User: The target is a peptidoglycan binding-like domain-containing protein.

Target sequence: MQFLDEKNNPLANQKYIIEIDGILSKGSTDGDGKIEQSIPPNARGGKIVIGELRDEYLLNFGHIDPIEEISGVQGRLNNLGYDCGLIDGVLGKQTKEALLAYQNDHGLNKSGDIDEETRRHLKEKHGS

Starting minibinder sequence: SGKTLKEVKRTPLSDNTAEFLLIDNDGREYVIYYEEDPDEITNILYRKNKDGSLNELLTVILKYEQ

Backbone model:
């Protein structure tokens, strides 16, 4: 058991790429592992890729479209770690792959589509 | 090939704050503290140790444009 592996310090002075609704920005974290990023008032989602290993973290936003919309499904999938990419309201290849992964992980029908079982499960799992 | 995090649990703390428990592909646990204020959204990422203590890794402050 390696106890010293944690590097339990903030991710200081690390290069990053942040994506907000498909718009990329680059920067470096400060000495405390902090980033400040301007976003538009209606930003729906984003992620950050940081460090030499390119660790990827989905960011949490308060703006989630209704579950009845494809963009609302995408936003919830992204928040739960099933990366649909851009929240664009289009049921494209990346979103279908995210749906399949979600359905597989939760024992749902593996339709790769937004079926009613999946929509209901997503709403309950996400909590809104 | 970095790590990605999947949300396992959401715990609302107040009307505008929450904690999320996440795991990476290796089963390692993380916590995100989320806070939404009128002018900004804060996401603080922690690594969760086996004893339950948290080590801060990253703070992302998203500031709304004027």
């Amino acid at each position: 058991m390696q106890f010293l592996d944690e590097k339990n310090n903030p991710l200081a002075n690390q290069k990053y790429i942040i994506e907000i609704d498909g718009i990329l920005s680059k920067g470096s974290t400060d000495g405390d592992g902090k980033i400040e990023q301007s976003i538009p008032p209606n930003a729906r989602g984003g992620k950050i890729v940081i460090g030499e290993l390119r660790d990827e973290y989905l960011l949490n936003f308060g703006h989630i479209d209704p579950i009845e919309e494809i963009s609302g499904v995408q936003g919830r999938l992204n928040n739960l770690g099933y990366d649909c990419g851009l929240i664009d309201g289009v049921l494209g290849k990346q979103t279908k792959e995210a749906l399949l992964a979600y359905q597989n992980d939760h024992g749902l029908n593996k339709s790769g589509d937004i079926d009613e079982e999946t929509r209901r499960h997503l709403k309950e799992k996400h909590g809104s | 090939s970095g790590k990605t995090l999947k949300e396992v649990k959401r715990t609302p703390l107040s009307d505008n704050t929450a904690e999320f428990l996440l795991i990476d592909n290796d089963g390692r646990e993380y916590v995100i503290y989320y806070e939404e204020d009128p002018d900004e959204i804060t996401n603080i990422l922690y690594r969760k140790n086996k004893d339950g203590s948290l080590n801060e890794l990253l703070t992302v402050i998203l500031k709304y444009e004027q």

Advisor: All structures and binding outcomes here are computed predictions, with no measurement to confirm them.

User: What does K3R do to the binder?

Advisor: It is predicted to be neutral, so Lys3 stays. Arginine keeps the backbone hydrogen bonds to the target's Asp55 and Glu56 but loses the salt bridge with Asp55, suggesting that this bridge matters little.

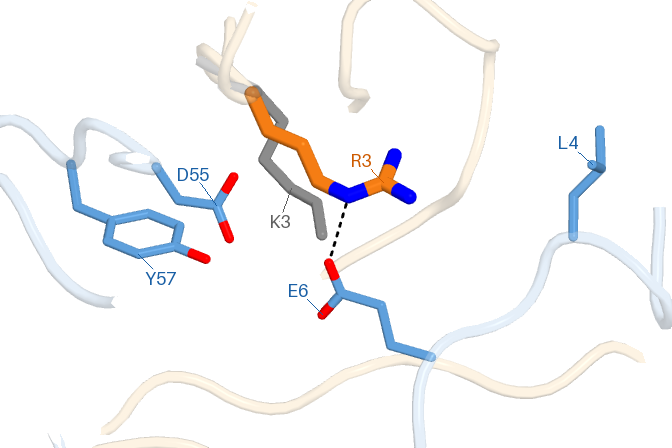
K3R near the target's Asp55 and Tyr57, with the old side chain gray, the new one orange and target residues blue. In every panel, a dashed line is a polar contact in that particular model; the text goes by what most predictions agree on, which may be fewer bonds.

User: What about E56V with K63D?

Advisor: The pair is a predicted loss and is dropped. Binder position 56 only grazes the target either way. Asp63 keeps lysine's backbone pairing but puts a negative charge beside the target's Glu36. Repulsion is plausible, though neither change is isolated.

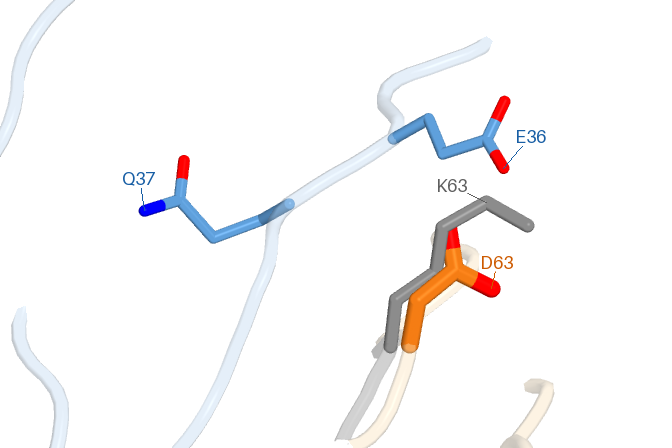
K63D beside the target's Glu36 and Gln37.

User: And F20Y with N43Q?

Advisor: This design is predicted to bind more tightly, and both changes carry forward. Both positions still rest against the target's Asn60, and Gln43 preserves asparagine's hydrogen bonds to it. The binder's first strand gains hydrogen bonds to the target's Glu56 and Asn60, which may help, but neither change can take sole credit.

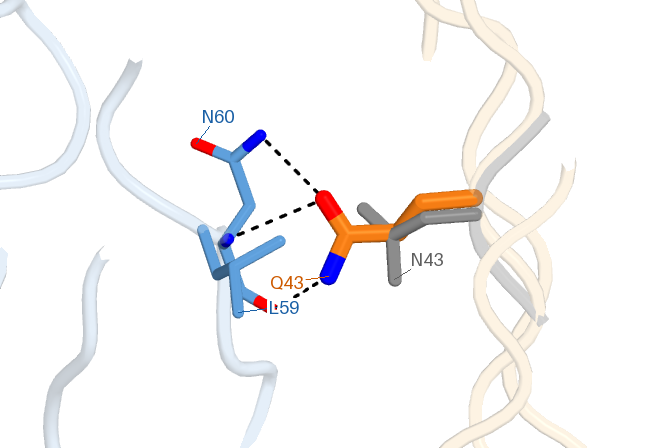
N43Q with the target's Leu59 and Asn60.

User: How do V8A and K63V fare?

Advisor: Together they are predicted to be neutral and are not kept. Binder position 8 remains at the fringe of the interface. Val63 trades lysine's salt bridge with the target's Glu36 for packing against it, while the backbone pairing holds.

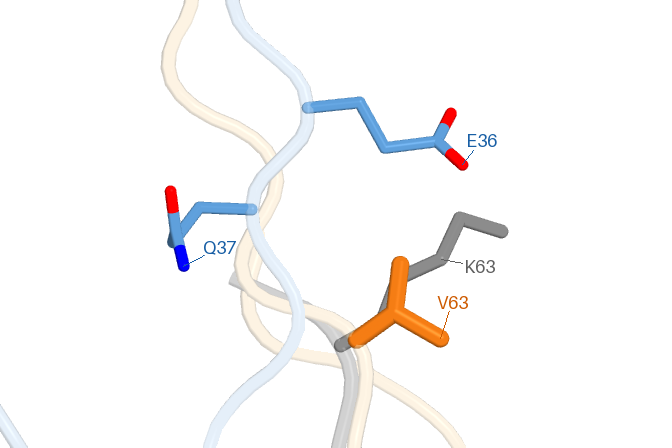
K63V next to the target's Glu36 and Gln37.

User: What happens with R10Q?

Advisor: It brings a predicted gain and joins the best design so far. Arg10 lies against the target's His126 and bonds to its backbone, whereas Gln10 sits against the target's Ile64 and Asn79. The shorter, uncharged side chain may suit that patch better.

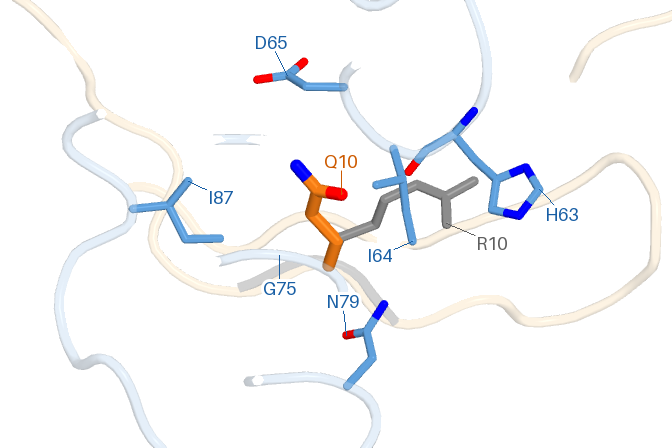
R10Q near the target's Ile64, Asp65 and Asn79, with the old binder laid onto the new pose.

User: What about Y30Q with L58V?

Advisor: The predicted loss is large, and both are discarded. Binder position 30 moves from the target's Phe3 to Tyr57. Leu58 reaches the target's Ile35, Ile50 and Tyr57, but valine retains only Ile35. The binder shifts, losing backbone bonds near its N-terminus. Reduced hydrophobic packing at either position could be responsible.

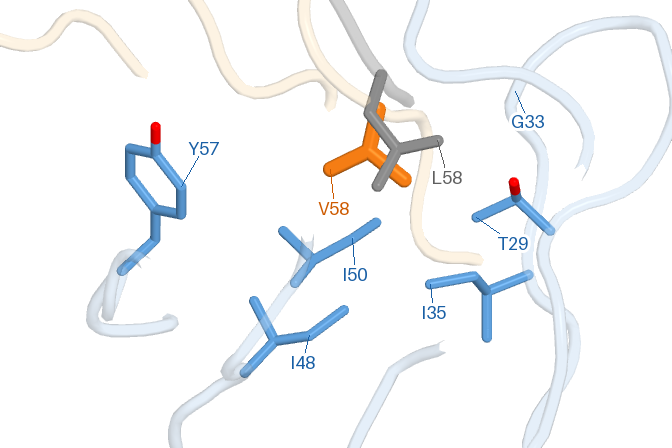
L58V among the target's Ile35, Ile50 and Tyr57.

User: And E56K with L58F?

Advisor: This pair is inferior by the score and is set aside. Lys56, like the binder's original glutamate, only skims the target. Phe58 keeps the target's Ile50 and Tyr57 but loses Ile35, and the first strand loses hydrogen bonds to the target's Glu56.

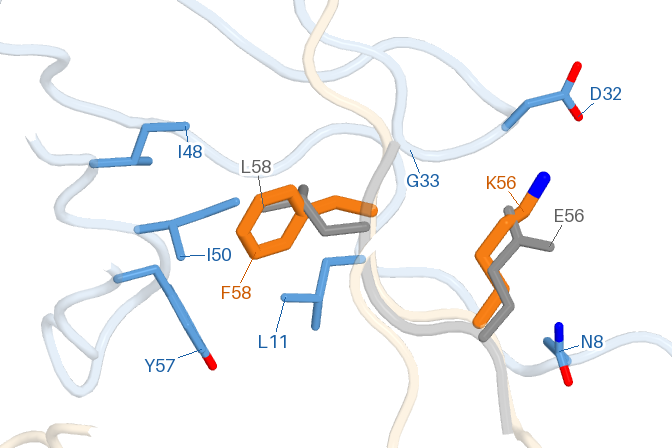
L58F and E56K with the target's Asn8, Asp32, Ile50 and Tyr57.

User: What does L58F do alone?

Advisor: It is predicted to be strongly deleterious, so Leu58 stays. Contact with the target's Ile35 again disappears. This hydrophobic patch seems to fit leucine's branched shape better than a broad, flat ring.

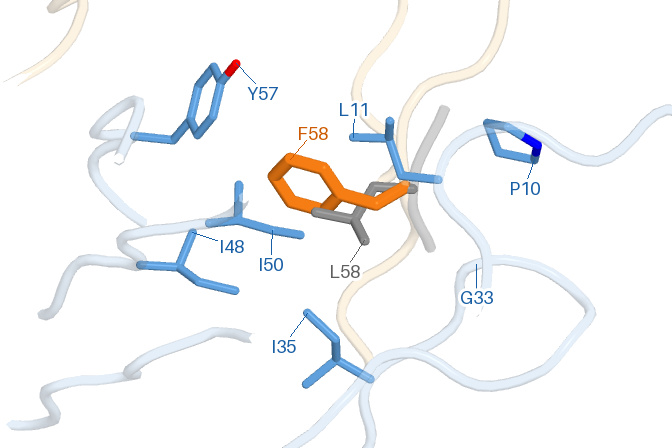
L58F among the target's Ile35, Ile50 and Tyr57.

User: How does K6Y compare with the best design so far?

Advisor: It is superior by the score and is kept. Lys6, in the first strand, has no stable partner at this stage, while tyrosine lies against the target's Leu86, plausibly covering nonpolar surface. The binder's Gln10 also gains hydrogen bonds to the target's Asp65.

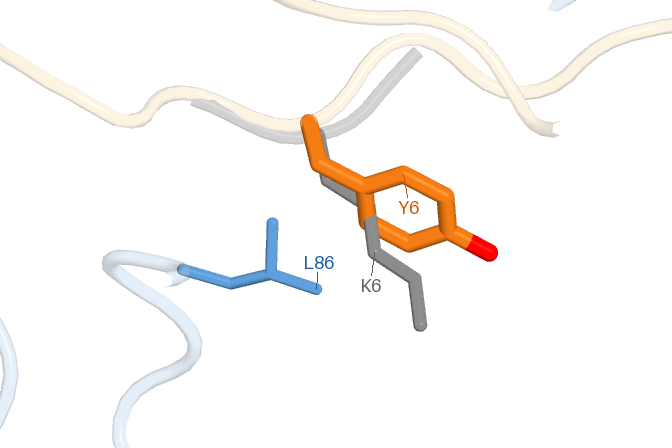
K6Y beside the target's Leu86.

User: What about N49R?

Advisor: The design is predicted to bind more weakly, so Asn49 remains. Arginine gives this fourth-strand position, previously without a steady partner, a hydrogen bond to the target's Asn8. However, the binder's Gln10 loses contacts with the target's Ile64 and Asp65, which may outweigh it.

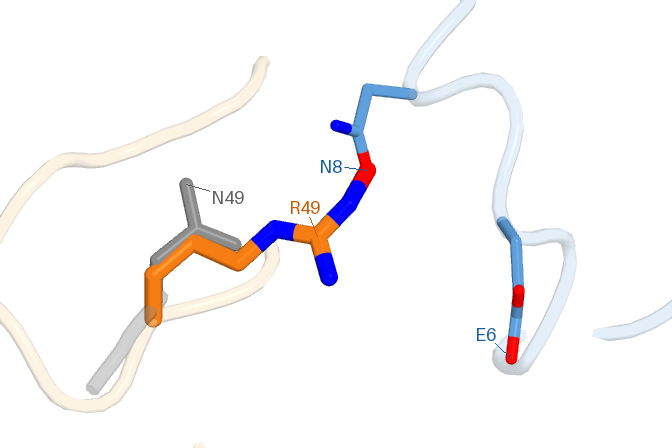
N49R near the target's Glu6 and Asn8.

User: And L62Y?

Advisor: A large predicted loss rules it out. Leu62, in the fifth strand, nestles against the target's Gln37, Ile39 and Phe61. Tyrosine keeps these and adds Ile20 and Leu59, so the local contacts don't explain the loss. Its bulk or hydroxyl may suit this mostly nonpolar site poorly.

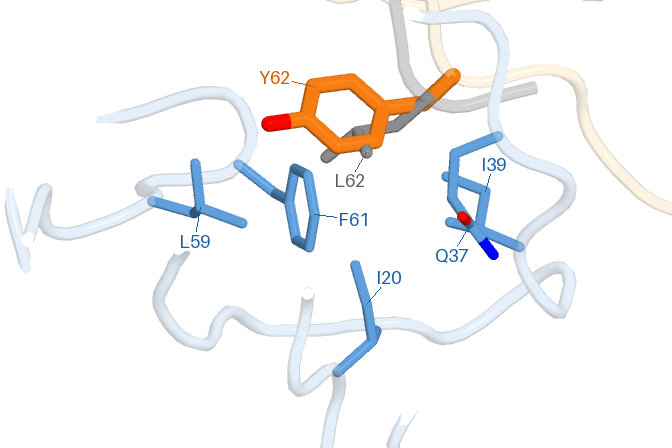
L62Y among the target's Ile20, Gln37, Ile39, Leu59 and Phe61.

User: What does N55S do?

Advisor: It is predicted to be neutral and is not adopted. Serine touches and hydrogen-bonds to the target's Asn8, where asparagine has no lasting contact. Such a bond may do little more than replace one to water.

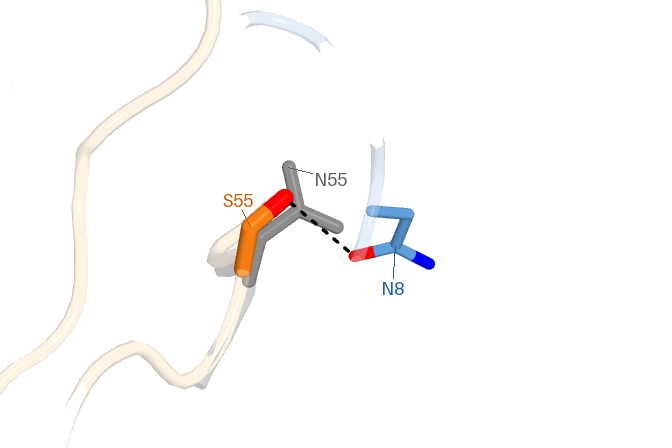
N55S beside the target's Asn8.

User: How about I32L?

Advisor: This change is predicted to be deleterious, so Ile32 stays. Both isomers meet the target's Tyr57 from the third strand, leaving no clear local explanation. Contacts lost by the binder's Thr4, Val8 and Gln10 suggest an indirect effect.

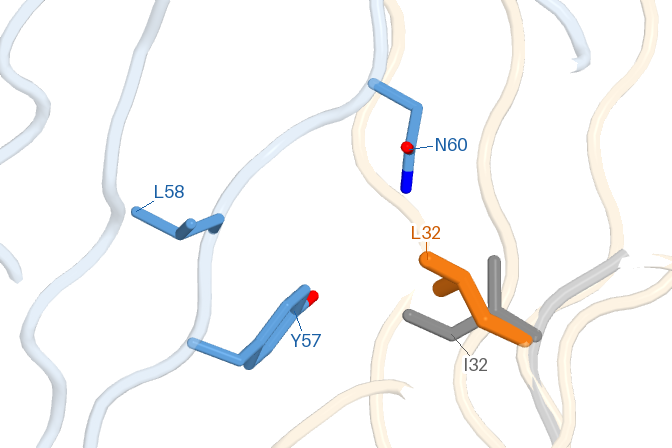
I32L near the target's Tyr57, Leu58 and Asn60.

User: And R28S?

Advisor: It gives a predicted loss and is dropped. The binder's Arg28 leans on the target's Leu4, which serine appears too short to reach. The binder's Thr4 also loses its hydrogen bond to the target's Glu56.

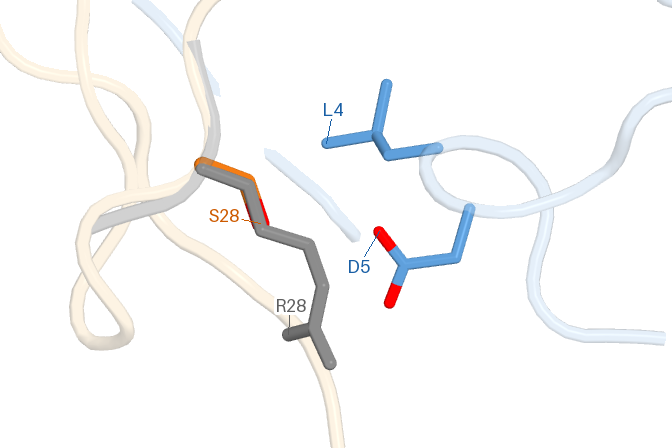
R28S with the target's Leu4 and Asp5.

User: What comes of the round with E7M and V8S?

Advisor: The pair is predicted to bind more weakly, and neither is kept. Glu7 bonds to the target's Asn60 and, through the backbone, Ile87; methionine instead rests on Asn79 and Leu80. Ser8 loses valine's backbone bond to the target's Asn78 and its packing against Leu86. Either change could unsettle the first strand.

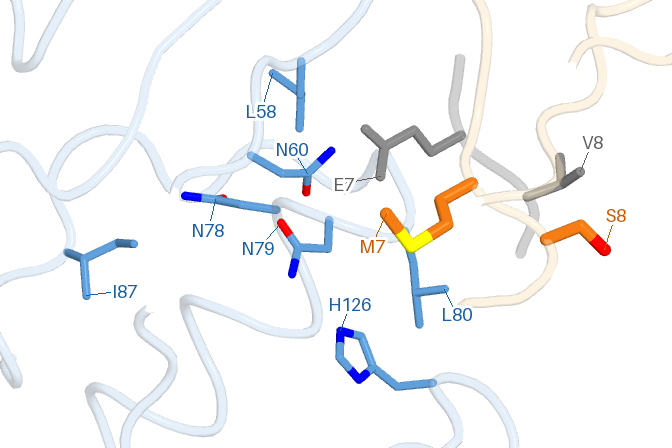
E7M and V8S near the target's Asn60, Asn78, Asn79, Leu80 and Ile87.

User: What about R28Q with K63Y?

Advisor: They are inferior by the score and are left out. Gln28 still reaches the target's Leu4, while Tyr63 replaces the salt bridge to the target's Glu36 with packing. Losing that bridge may contribute, but the effects are not separated.

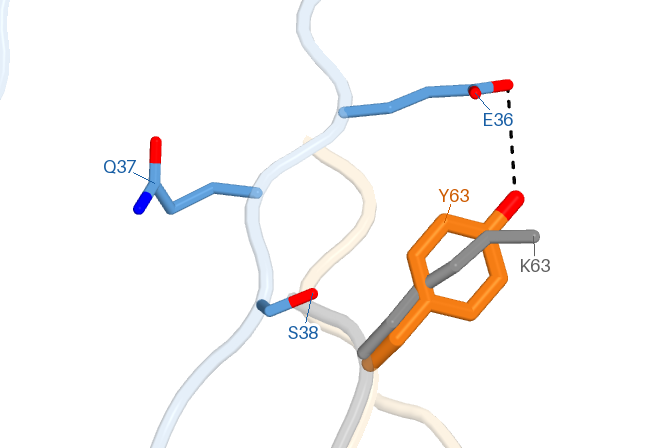
K63Y beside the target's Glu36, Gln37 and Ser38.

User: How does Q10L fare?

Advisor: It is predicted to be deleterious, so Gln10 stays. Glutamine touches the target's Ile64 and hydrogen-bonds to Asp65, whereas leucine merely brushes His126. Leucine's side chain cannot make those bonds, which probably costs the first strand an anchor.

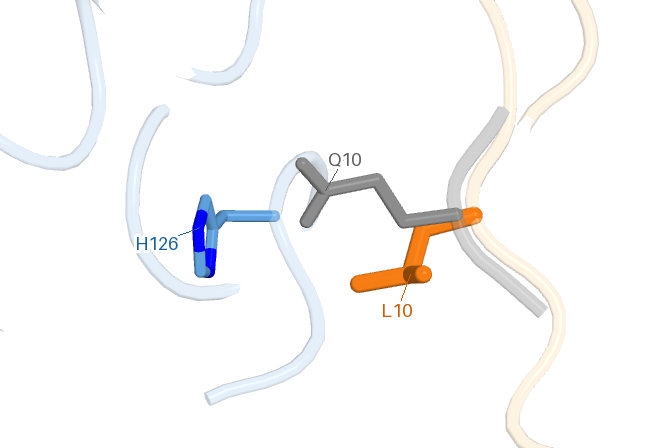
Q10L near the target's His126, with the old binder laid onto the new pose.

User: And K63I?

Advisor: The result is a predicted loss, and Lys63 is retained. Isoleucine keeps the backbone pairing but gives up the salt bridge to the target's Glu36. Valine also loses it in the earlier neutral pair, so the bridge may be only part of the reason; here the binder's Glu7 and Gln10 lose contacts too.

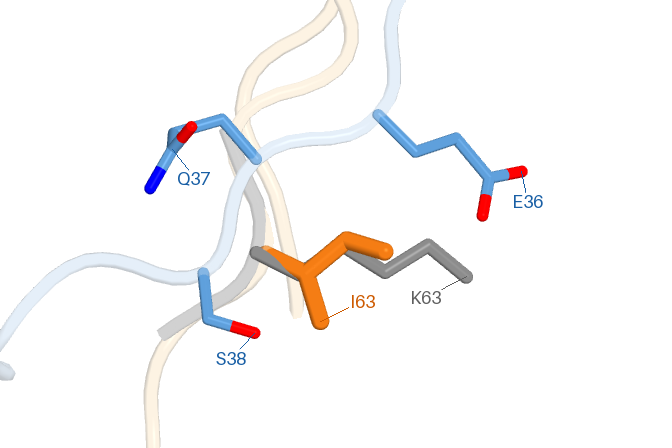
K63I next to the target's Glu36, Gln37 and Ser38.

User: Which design is best overall, and what does this target want?

Advisor: The best carries K6Y, R10Q, F20Y and N43Q. It is predicted to bind far more tightly than the start, with a confidently modelled interface.

Final sequence: SGKTLYEVKQTPLSDNTAEYLLIDNDGREYVIYYEEDPDEITQILYRKNKDGSLNELLTVILKYEQ

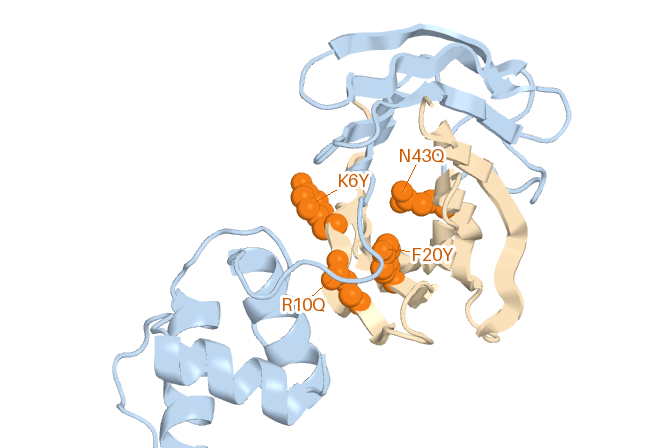
The final complex, with the target pale blue, the binder pale orange and side chains that differ from the start as orange spheres.

The predictions favor a binder whose fifth strand pairs backbone to backbone with the target from Gly33 to Ile39. Along that strand they favor leucine at binder positions 58 and 62, facing hydrophobic patches, and lysine at 63, opposite the target's Glu36.

In the first strand, they favor tyrosine at 6 against the target's Leu86, glutamine at 10 bonding to its Asp65, and keeping the Glu7 and Val8 pair. The binder's Tyr20 and Gln43 are favored together around the target's Asn60, as are isoleucine at 32 and a long side chain such as arginine at 28.

Above all, they disfavor phenylalanine at 58, tyrosine at 62 and shrinking positions 30 and 58 together; an acid at 63 also looks unfavorable. Extra hydrogen bonds to the target's Asn8 bring no predicted gain.